The target is a putative transcriptional regulator from Brucellaceae, or possibly one domain of it: MQIKVNIKARMAQAGIRNRELAPILGLNEPNTSLLINGKFKTISYEQMATLCKTLSCQPNDLFELVQ

The starting design is a 92-residue minibinder: SIYEPRAKRAARRLKNKLAEIRRELLDKKRKFPGSSRIQNKVRALRALVDPVSERLEAVKKDPSMSAKEKLDAINTLMDAALDIHERVRAEQ

The predicted pose of the binder on its target:
Amino acid sequence: MQIKVNIKARMAQAGIRNRELAPILGLNEPNTSLLINGKFKTISYEQMATLCKTLSCQPNDLFELVQ
Amino acid sequence: SIYEPRAKRAARRLKNKLAEIRRELLDKKRKFPGSSRIQNKVRALRALVDPVSERLEAVKKDPSMSAKEKLDAINTLMDAALDIHERVRAEQ
């Protein structure tokens, strides 16, 4: 059981670049790349809210529980 | 700190840039009401401008950040704003 992270796909659909998202999250581009590729161990509620607002979606659009 | 006046000036410049971007997006929305391509572009780029503005305000009031840290964060936000502005003016 694990979480599939769909952030990168949603960024592509919205036409949003890493260099635009990184400052909004308060992260550098390497750490933003880790986040959008699901390499962080944790994500804060603030980061979740920022992602959902910027990408015009809901948390379950970004994170999917898979077996 | 020697960075405090620089951070305040950078914040003002970014706020003015964001206002400029918003004015141009509104103008496009009004000038081309029948173009779904332009309306979708305006919506997408507006979705970037608002979070940049919210992050700027959060940086300004964050007591845990030094003036140098604030200046660096604001300059990075300005880079994002400049990228957004370029996209507002692009034909696509």

The site is a mostly helical patch where the target's nonpolar Ile16, Pro23 and Ile24 lie beside the charged Arg17, Arg19 and Glu20, with Lys53 and Thr54 nearby. Binder helix 2 meets the two isoleucines and reaches Lys53 and Thr54, while helix 3 covers Pro23 and the charged cluster.

All structures and outcomes here are computed predictions, and real binding may differ. Each candidate is made from, and compared with, the best design so far, called the template.

## Candidate 1: position 51

The mutation p.Pro51Gly comes out ahead in the prediction and enters the template. Proline in helix 2 rests against the target's Ile24 and Thr54, whereas glycine only grazes Ile24. Since contact diminishes, the benefit may come from relieving crowding or restoring the helical backbone hydrogen bond that proline cannot donate.

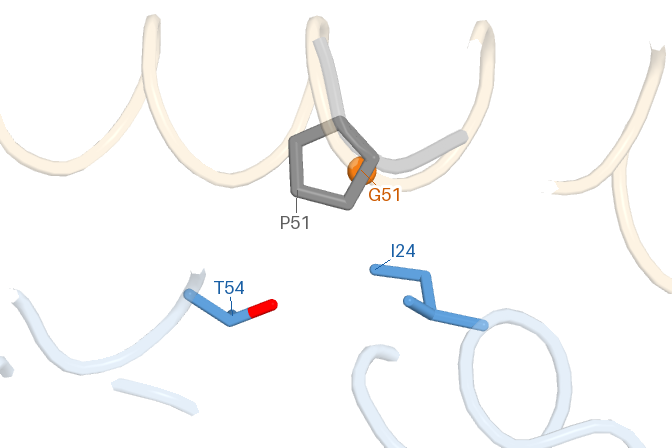
The p.Pro51Gly site, with the old residue in gray, the new in orange, and target Ile24 and Thr54 in blue. Each close-up shows one of several predicted models, with close polar atoms joined by dashes; some don't hold up in repeat predictions, and the text doesn't count them.

## Candidate 2: position 48

With p.Leu48Val, predicted binding is weaker. Leucine on helix 2 spans the target's Ile16 and Glu20, but valine keeps only Ile16. It is still hydrophobic, yet apparently too short to cover the same surface, so leucine stays.

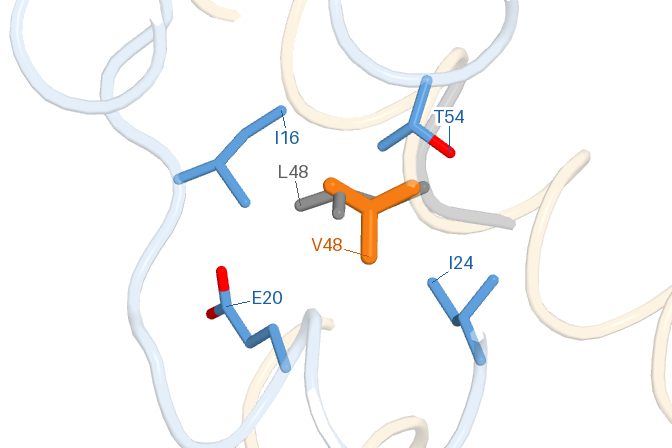
p.Leu48Val beside target Ile16, Glu20, Ile24 and Thr54.

## Candidate 3: positions 48 and 55

The pair p.Leu48Ser + p.Arg55Ala is far inferior by the score. In the template, binder Leu48 lies against target Ile16 and Glu20, and binder Arg55 against target Ile24. Shortening both probably strips much of the packing from helix 2, but the variant cannot be placed reliably, and the two effects are not separated.

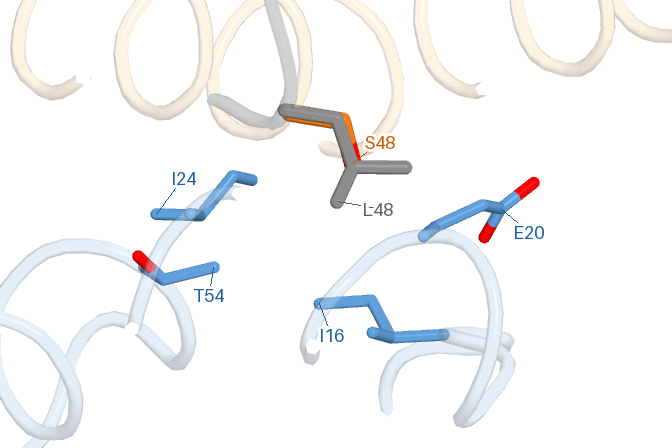
p.Leu48Ser laid onto the template's pose, with target Ile16, Glu20, Ile24 and Thr54.

## Candidate 4: positions 84 and 87

On helix 3, p.Ile84His + p.Arg87Tyr is expected to reduce affinity sharply. Binder Ile84 only brushes target Glu20, but binder Arg87 forms a salt bridge with it and a hydrogen bond to the target's Gly15 backbone. Tyrosine cannot supply that charge, a plausible cause, though histidine may contribute and the new arrangement is uncertain.

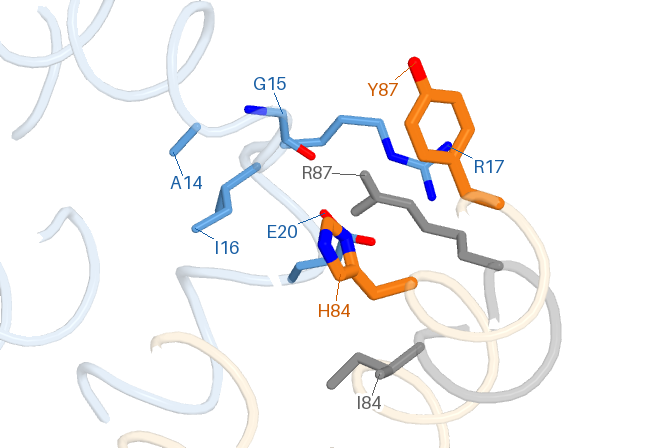
p.Ile84His + p.Arg87Tyr near target Gly15, Arg17 and Glu20.

## Candidate 5: position 55

Alone, p.Arg55Leu falls far behind in the prediction. Arginine leans on target Ile24, so leucine might seem a natural substitute, yet no dependable complex emerges. Reach or a charged tip may matter here; the original contact does not explain a loss this large.

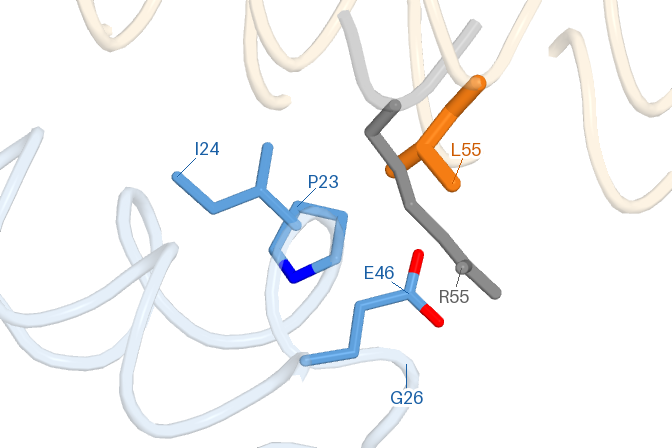
p.Arg55Leu with target Pro23, Ile24, Gly26 and Glu46.

## Candidate 6: position 51

The p.Gly51Leu variant is expected to be a weaker binder. Where glycine scarcely meets target Ile24, leucine makes contact with target Lys53 and Thr54. Both proline and leucine thus touch more and fare worse than glycine, suggesting that a side chain here keeps helix 2 from seating well.

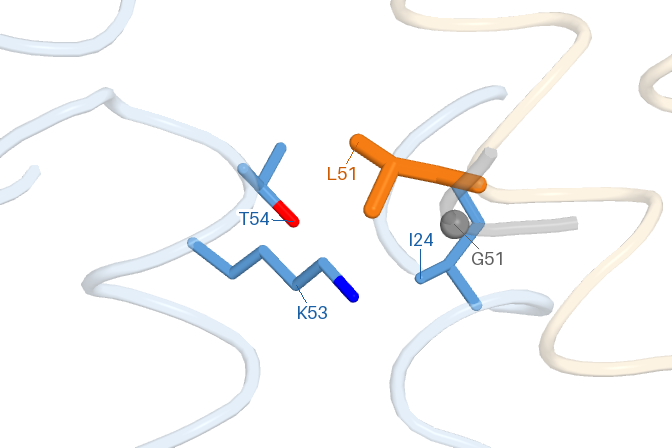
p.Gly51Leu facing target Ile24, Lys53 and Thr54.

## Candidate 7: positions 79 and 87

Predicted binding weakens with p.Asp79Trp + p.Arg87Gln. Binder Asp79 skims target Arg19, and tryptophan finds no lasting partner. Glutamine hydrogen-bonds to target Glu20 but gives up arginine's salt bridge and its bond to target Gly15. Packing of binder Thr76 and Asp83 against target Pro23 and Glu20, respectively, also disappears. Either mutation could contribute.

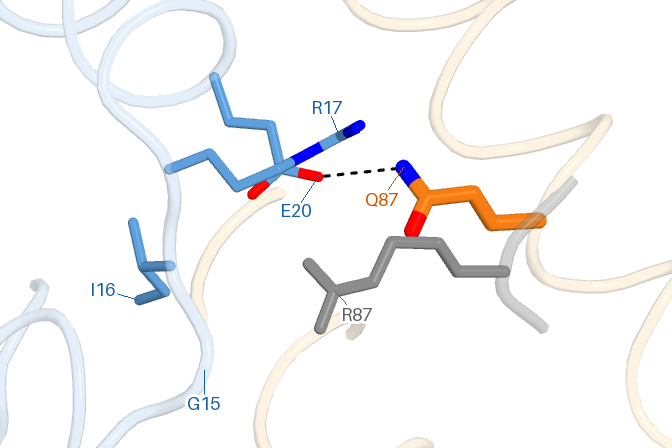
p.Arg87Gln among target Gly15, Ile16, Arg17 and Glu20.

## Candidate 8: positions 52 and 80

Combining p.Val52Met + p.Ala80Glu gives a design far inferior by the score. Binder Val52 sits against target Ile24, and binder Ala80 lightly touches target Arg19, Glu20 and Pro23. The variant has no trustworthy placement, but both larger residues could crowd the interface, and glutamate would bring a like charge toward Glu20.

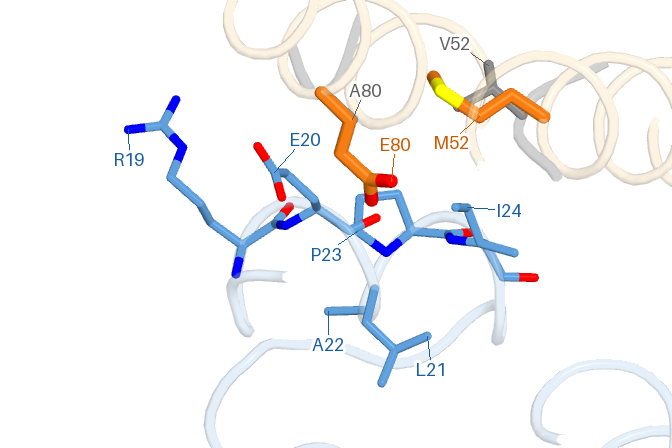
p.Val52Met + p.Ala80Glu laid onto the template's pose, with target Arg19 through Ile24.

## Candidate 9: positions 48 and 54

For p.Leu48Gln + p.Glu54Asn, predicted binding is much weaker. A polar amide replaces the leucine covering target Ile16 and Glu20, and a shorter, neutral residue replaces the glutamate paired with target Lys53. Lost hydrophobic packing and a lost salt bridge could both matter, although the modelled complex is too uncertain to say.

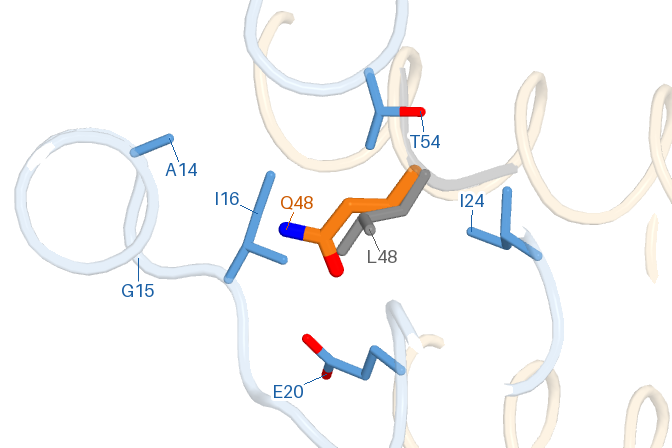
p.Leu48Gln superimposed on the template's pose, near target Ile16, Glu20, Ile24 and Thr54.

## Candidate 10: positions 47 and 52

Together, p.Ala47Asn + p.Val52Ala are expected to enhance affinity greatly, and both are carried forward. Binder Ala47 hardly reaches target Thr54; asparagine lies against it and hydrogen-bonds to its backbone and to target Ser56. Alanine at 52 largely withdraws from target Ile24, while binder Leu48 and Leu77 gain contact with that residue and binder Ala44 meets target Ala14. New polar anchoring and closer seating may both help, but neither mutation is tested alone.

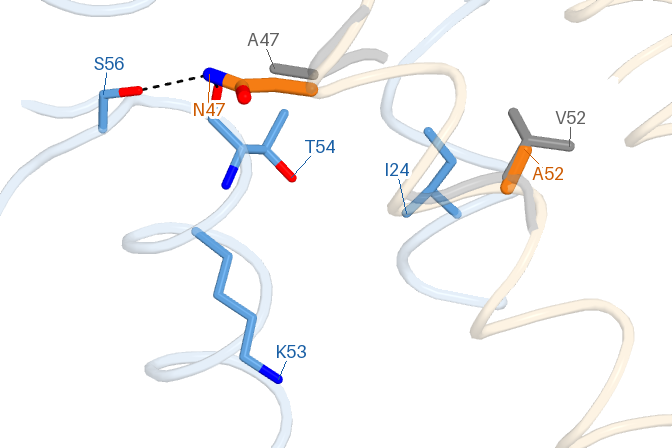
p.Ala47Asn + p.Val52Ala with target Ile24, Lys53, Thr54 and Ser56.

## Candidate 11: positions 77 and 84

The double mutant p.Leu77Ile + p.Ile84Tyr comes out far behind in the prediction. In the template, binder Leu77 covers target Pro23 and Ile24, and binder Ile84 now rests on target Glu20. Altered branching at 77 or a bulky ring at 84 might spoil that fit, but there is no reliable geometry to distinguish them.

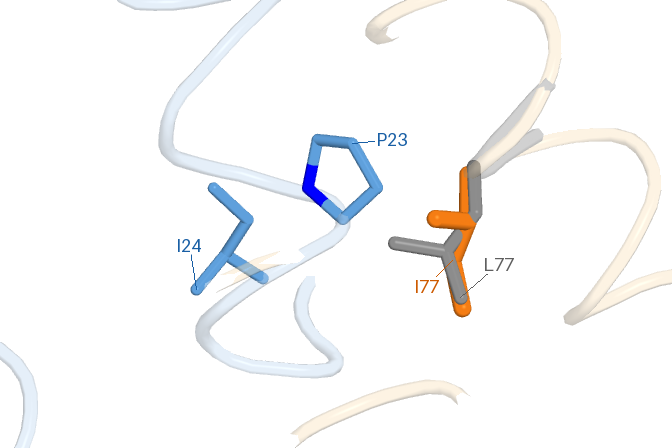
p.Leu77Ile laid onto the template's pose, beside target Pro23 and Ile24.

## Candidate 12: position 87

By itself, p.Arg87Ile is expected to make a much weaker binder. Arginine lies along target Arg17 and Glu20, pairing with the acid and hydrogen-bonding to the target's Gly15 backbone. Isoleucine can make neither polar interaction, and the binder finds no convincing position. Those bonds seem to outweigh any repulsion from Arg17, consistent with the earlier tyrosine and glutamine variants.

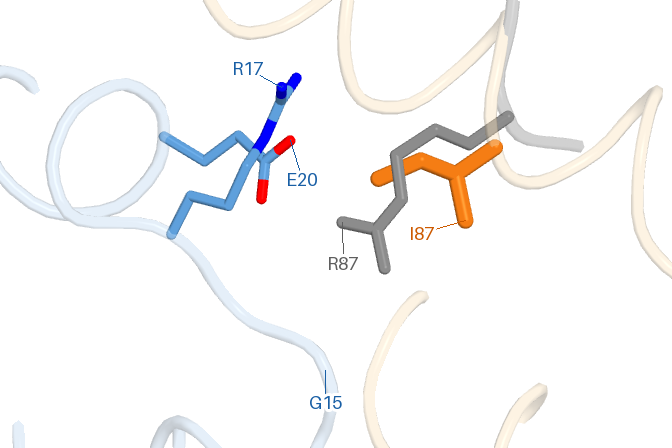
p.Arg87Ile near target Gly15, Arg17 and Glu20.

## Candidate 13: position 55

Predicted binding is essentially unchanged by p.Arg55Lys, and the template keeps arginine. Lysine preserves the contact with target Ile24, although binder Leu48 loses its own. Set beside the leucine result, this suggests that position 55 suits a long, flexible, positively charged side chain, with no strict need for a guanidinium group.

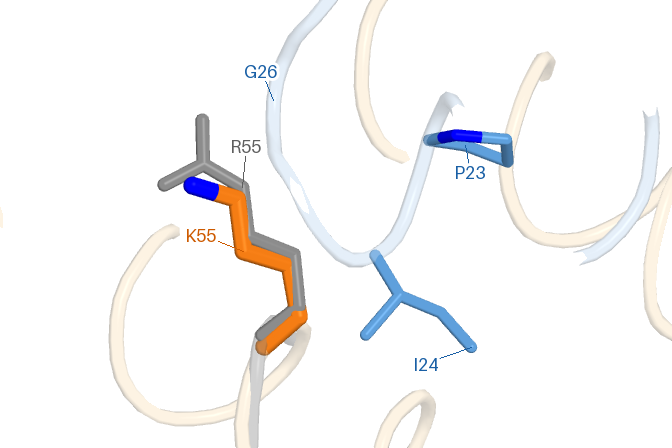
p.Arg55Lys alongside target Pro23, Ile24 and Gly26.

## Candidate 14: positions 44 and 76

The pair p.Ala44Ile + p.Thr76Ser is superior by the score and becomes the template. Isoleucine retains alanine's contact with target Ala14 and extends to target Ile16. Serine, like threonine, touches target Pro23, which binder Ala80 now also engages. Added hydrophobic coverage is an attractive explanation, though the smaller residue at 76 may share the credit.

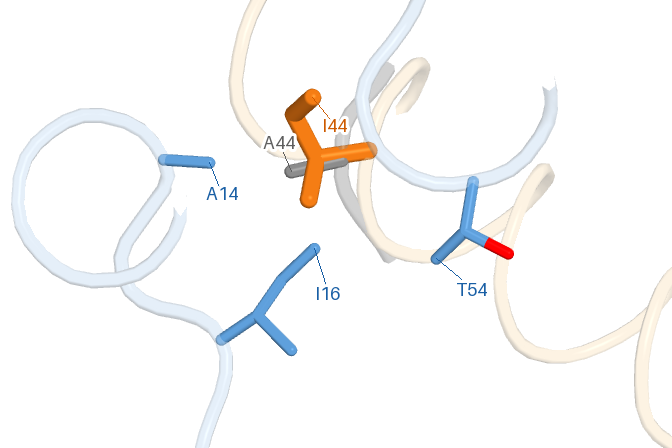
p.Ala44Ile with target Ala14, Ile16 and Thr54.

## Candidate 15: position 77

Introducing p.Leu77Pro is expected to reduce affinity severely. Proline keeps leucine's contact with target Pro23 but loses Ile24. Elsewhere, binder Arg55, Ser76 and Ala80 lose their packing against target Ile24, Pro23 and Glu20, respectively. Such widespread change suggests that proline distorts helix 3 and shifts the whole interface.

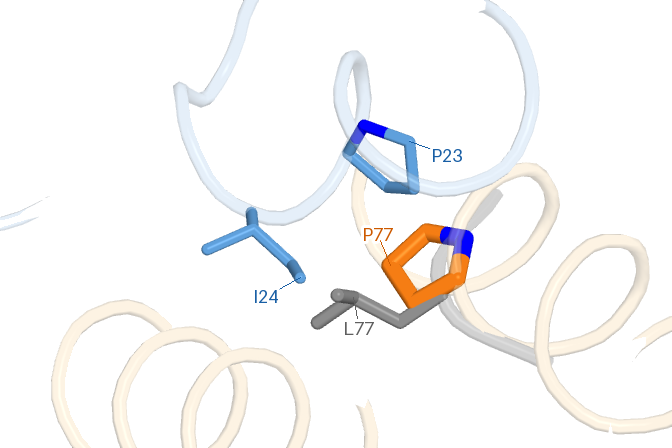
p.Leu77Pro opposite target Pro23 and Ile24.

## Candidate 16: position 84

With p.Ile84Asn, the design comes out behind in the prediction. Isoleucine rests on target Glu20, while asparagine makes no persistent contact. Binder Leu48 also slips from target Ile24 and Thr54, and binder Ser76 from target Pro23. Glutamate has a nonpolar stem, which may explain why a hydrophobic neighbour suits it.

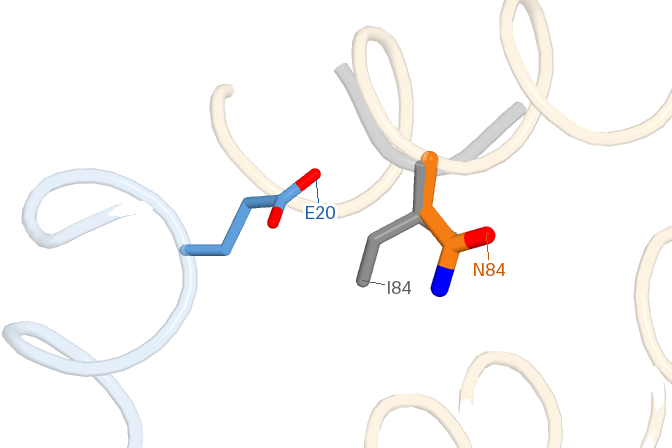
p.Ile84Asn next to target Glu20.

## Candidate 17: positions 55 and 76

Predicted binding is far weaker for p.Arg55Leu + p.Ser76Trp. The original residues meet target Ile24 and Pro23, respectively, and the variant's contacts cannot be assigned with confidence. Leucine at 55 is already very costly in an earlier template, so this says little about whether tryptophan fits at 76.

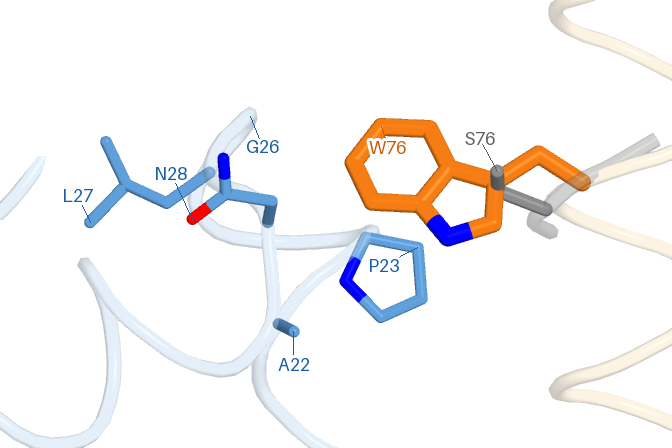
p.Ser76Trp near target Ala22, Pro23, Gly26, Leu27 and Asn28.

## Candidate 18: positions 77 and 80

The combination p.Leu77Phe + p.Ala80Met is markedly inferior by the score. Phenylalanine holds target Pro23 but loses Ile24, while methionine adds Ile24 to alanine's contacts with target Glu20 and Pro23. Binder Ser76 and Ile84 come away from Pro23 and Glu20, respectively, as though the combined bulk props helix 3 off the surface.

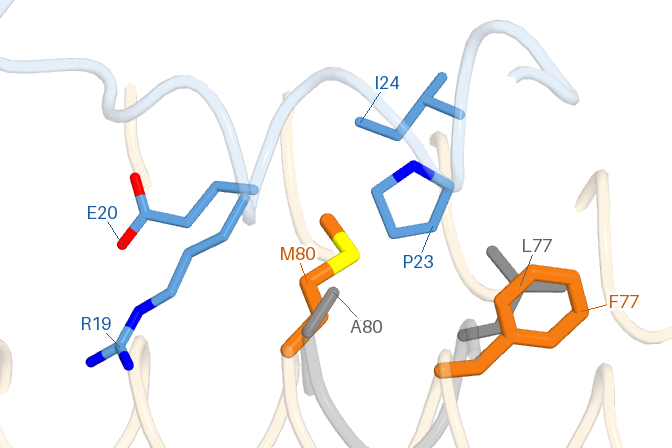
p.Leu77Phe + p.Ala80Met with target Arg19, Glu20, Pro23 and Ile24.

## The design and its site

The best design overall is candidate 14, which carries p.Ala44Ile + p.Ala47Asn + p.Pro51Gly + p.Val52Ala + p.Thr76Ser. Its interface is modelled with confidence, and its predicted binding is much stronger than that of the start.

Its sequence is: SIYEPRAKRAARRLKNKLAEIRRELLDKKRKFPGSSRIQNKVRILRNLVDGASERLEAVKKDPSMSAKEKLDAINSLMDAALDIHERVRAEQ

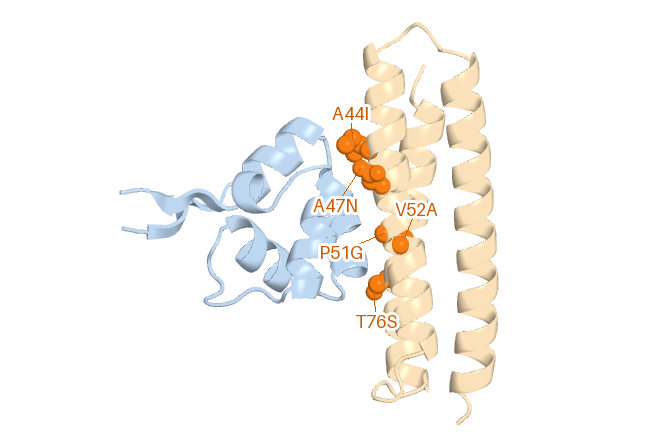
The whole final complex, with the target in pale blue, the binder in pale orange, and side chains that differ from the start as orange spheres.

The predictions favor aliphatic side chains of the right reach across the target's Ala14, Ile16, Pro23, Ile24 and Glu20. Binder Leu48, Leu77 and Ile84 carry this packing, and Ile44 extends it. Between them, small residues appear to let the helices sit close: glycine at 51 and, on the less direct evidence of paired mutations, alanine at 52 and 80 and serine at 76.

Around that core, the predictions favor specific polar partners. Binder Arg87 engages target Glu20 and the Gly15 backbone, while binder Asn47 hydrogen-bonds to target Ser56 and the backbone of Lys53 and Thr54. Position 55 takes arginine or lysine over target Ile24. The final model also pairs binder Glu54 with target Lys53, binder Asp83 with target Arg17 and Arg19, and binder Arg43 with target Ser56, though no candidate isolates their contributions.

On this computed evidence, the changes to avoid in the binder are shorter or polar residues at 48, asparagine at 84, leucine at 55, loss of arginine at 87, proline within the contact helices, and added bulk where those helices approach the target most closely.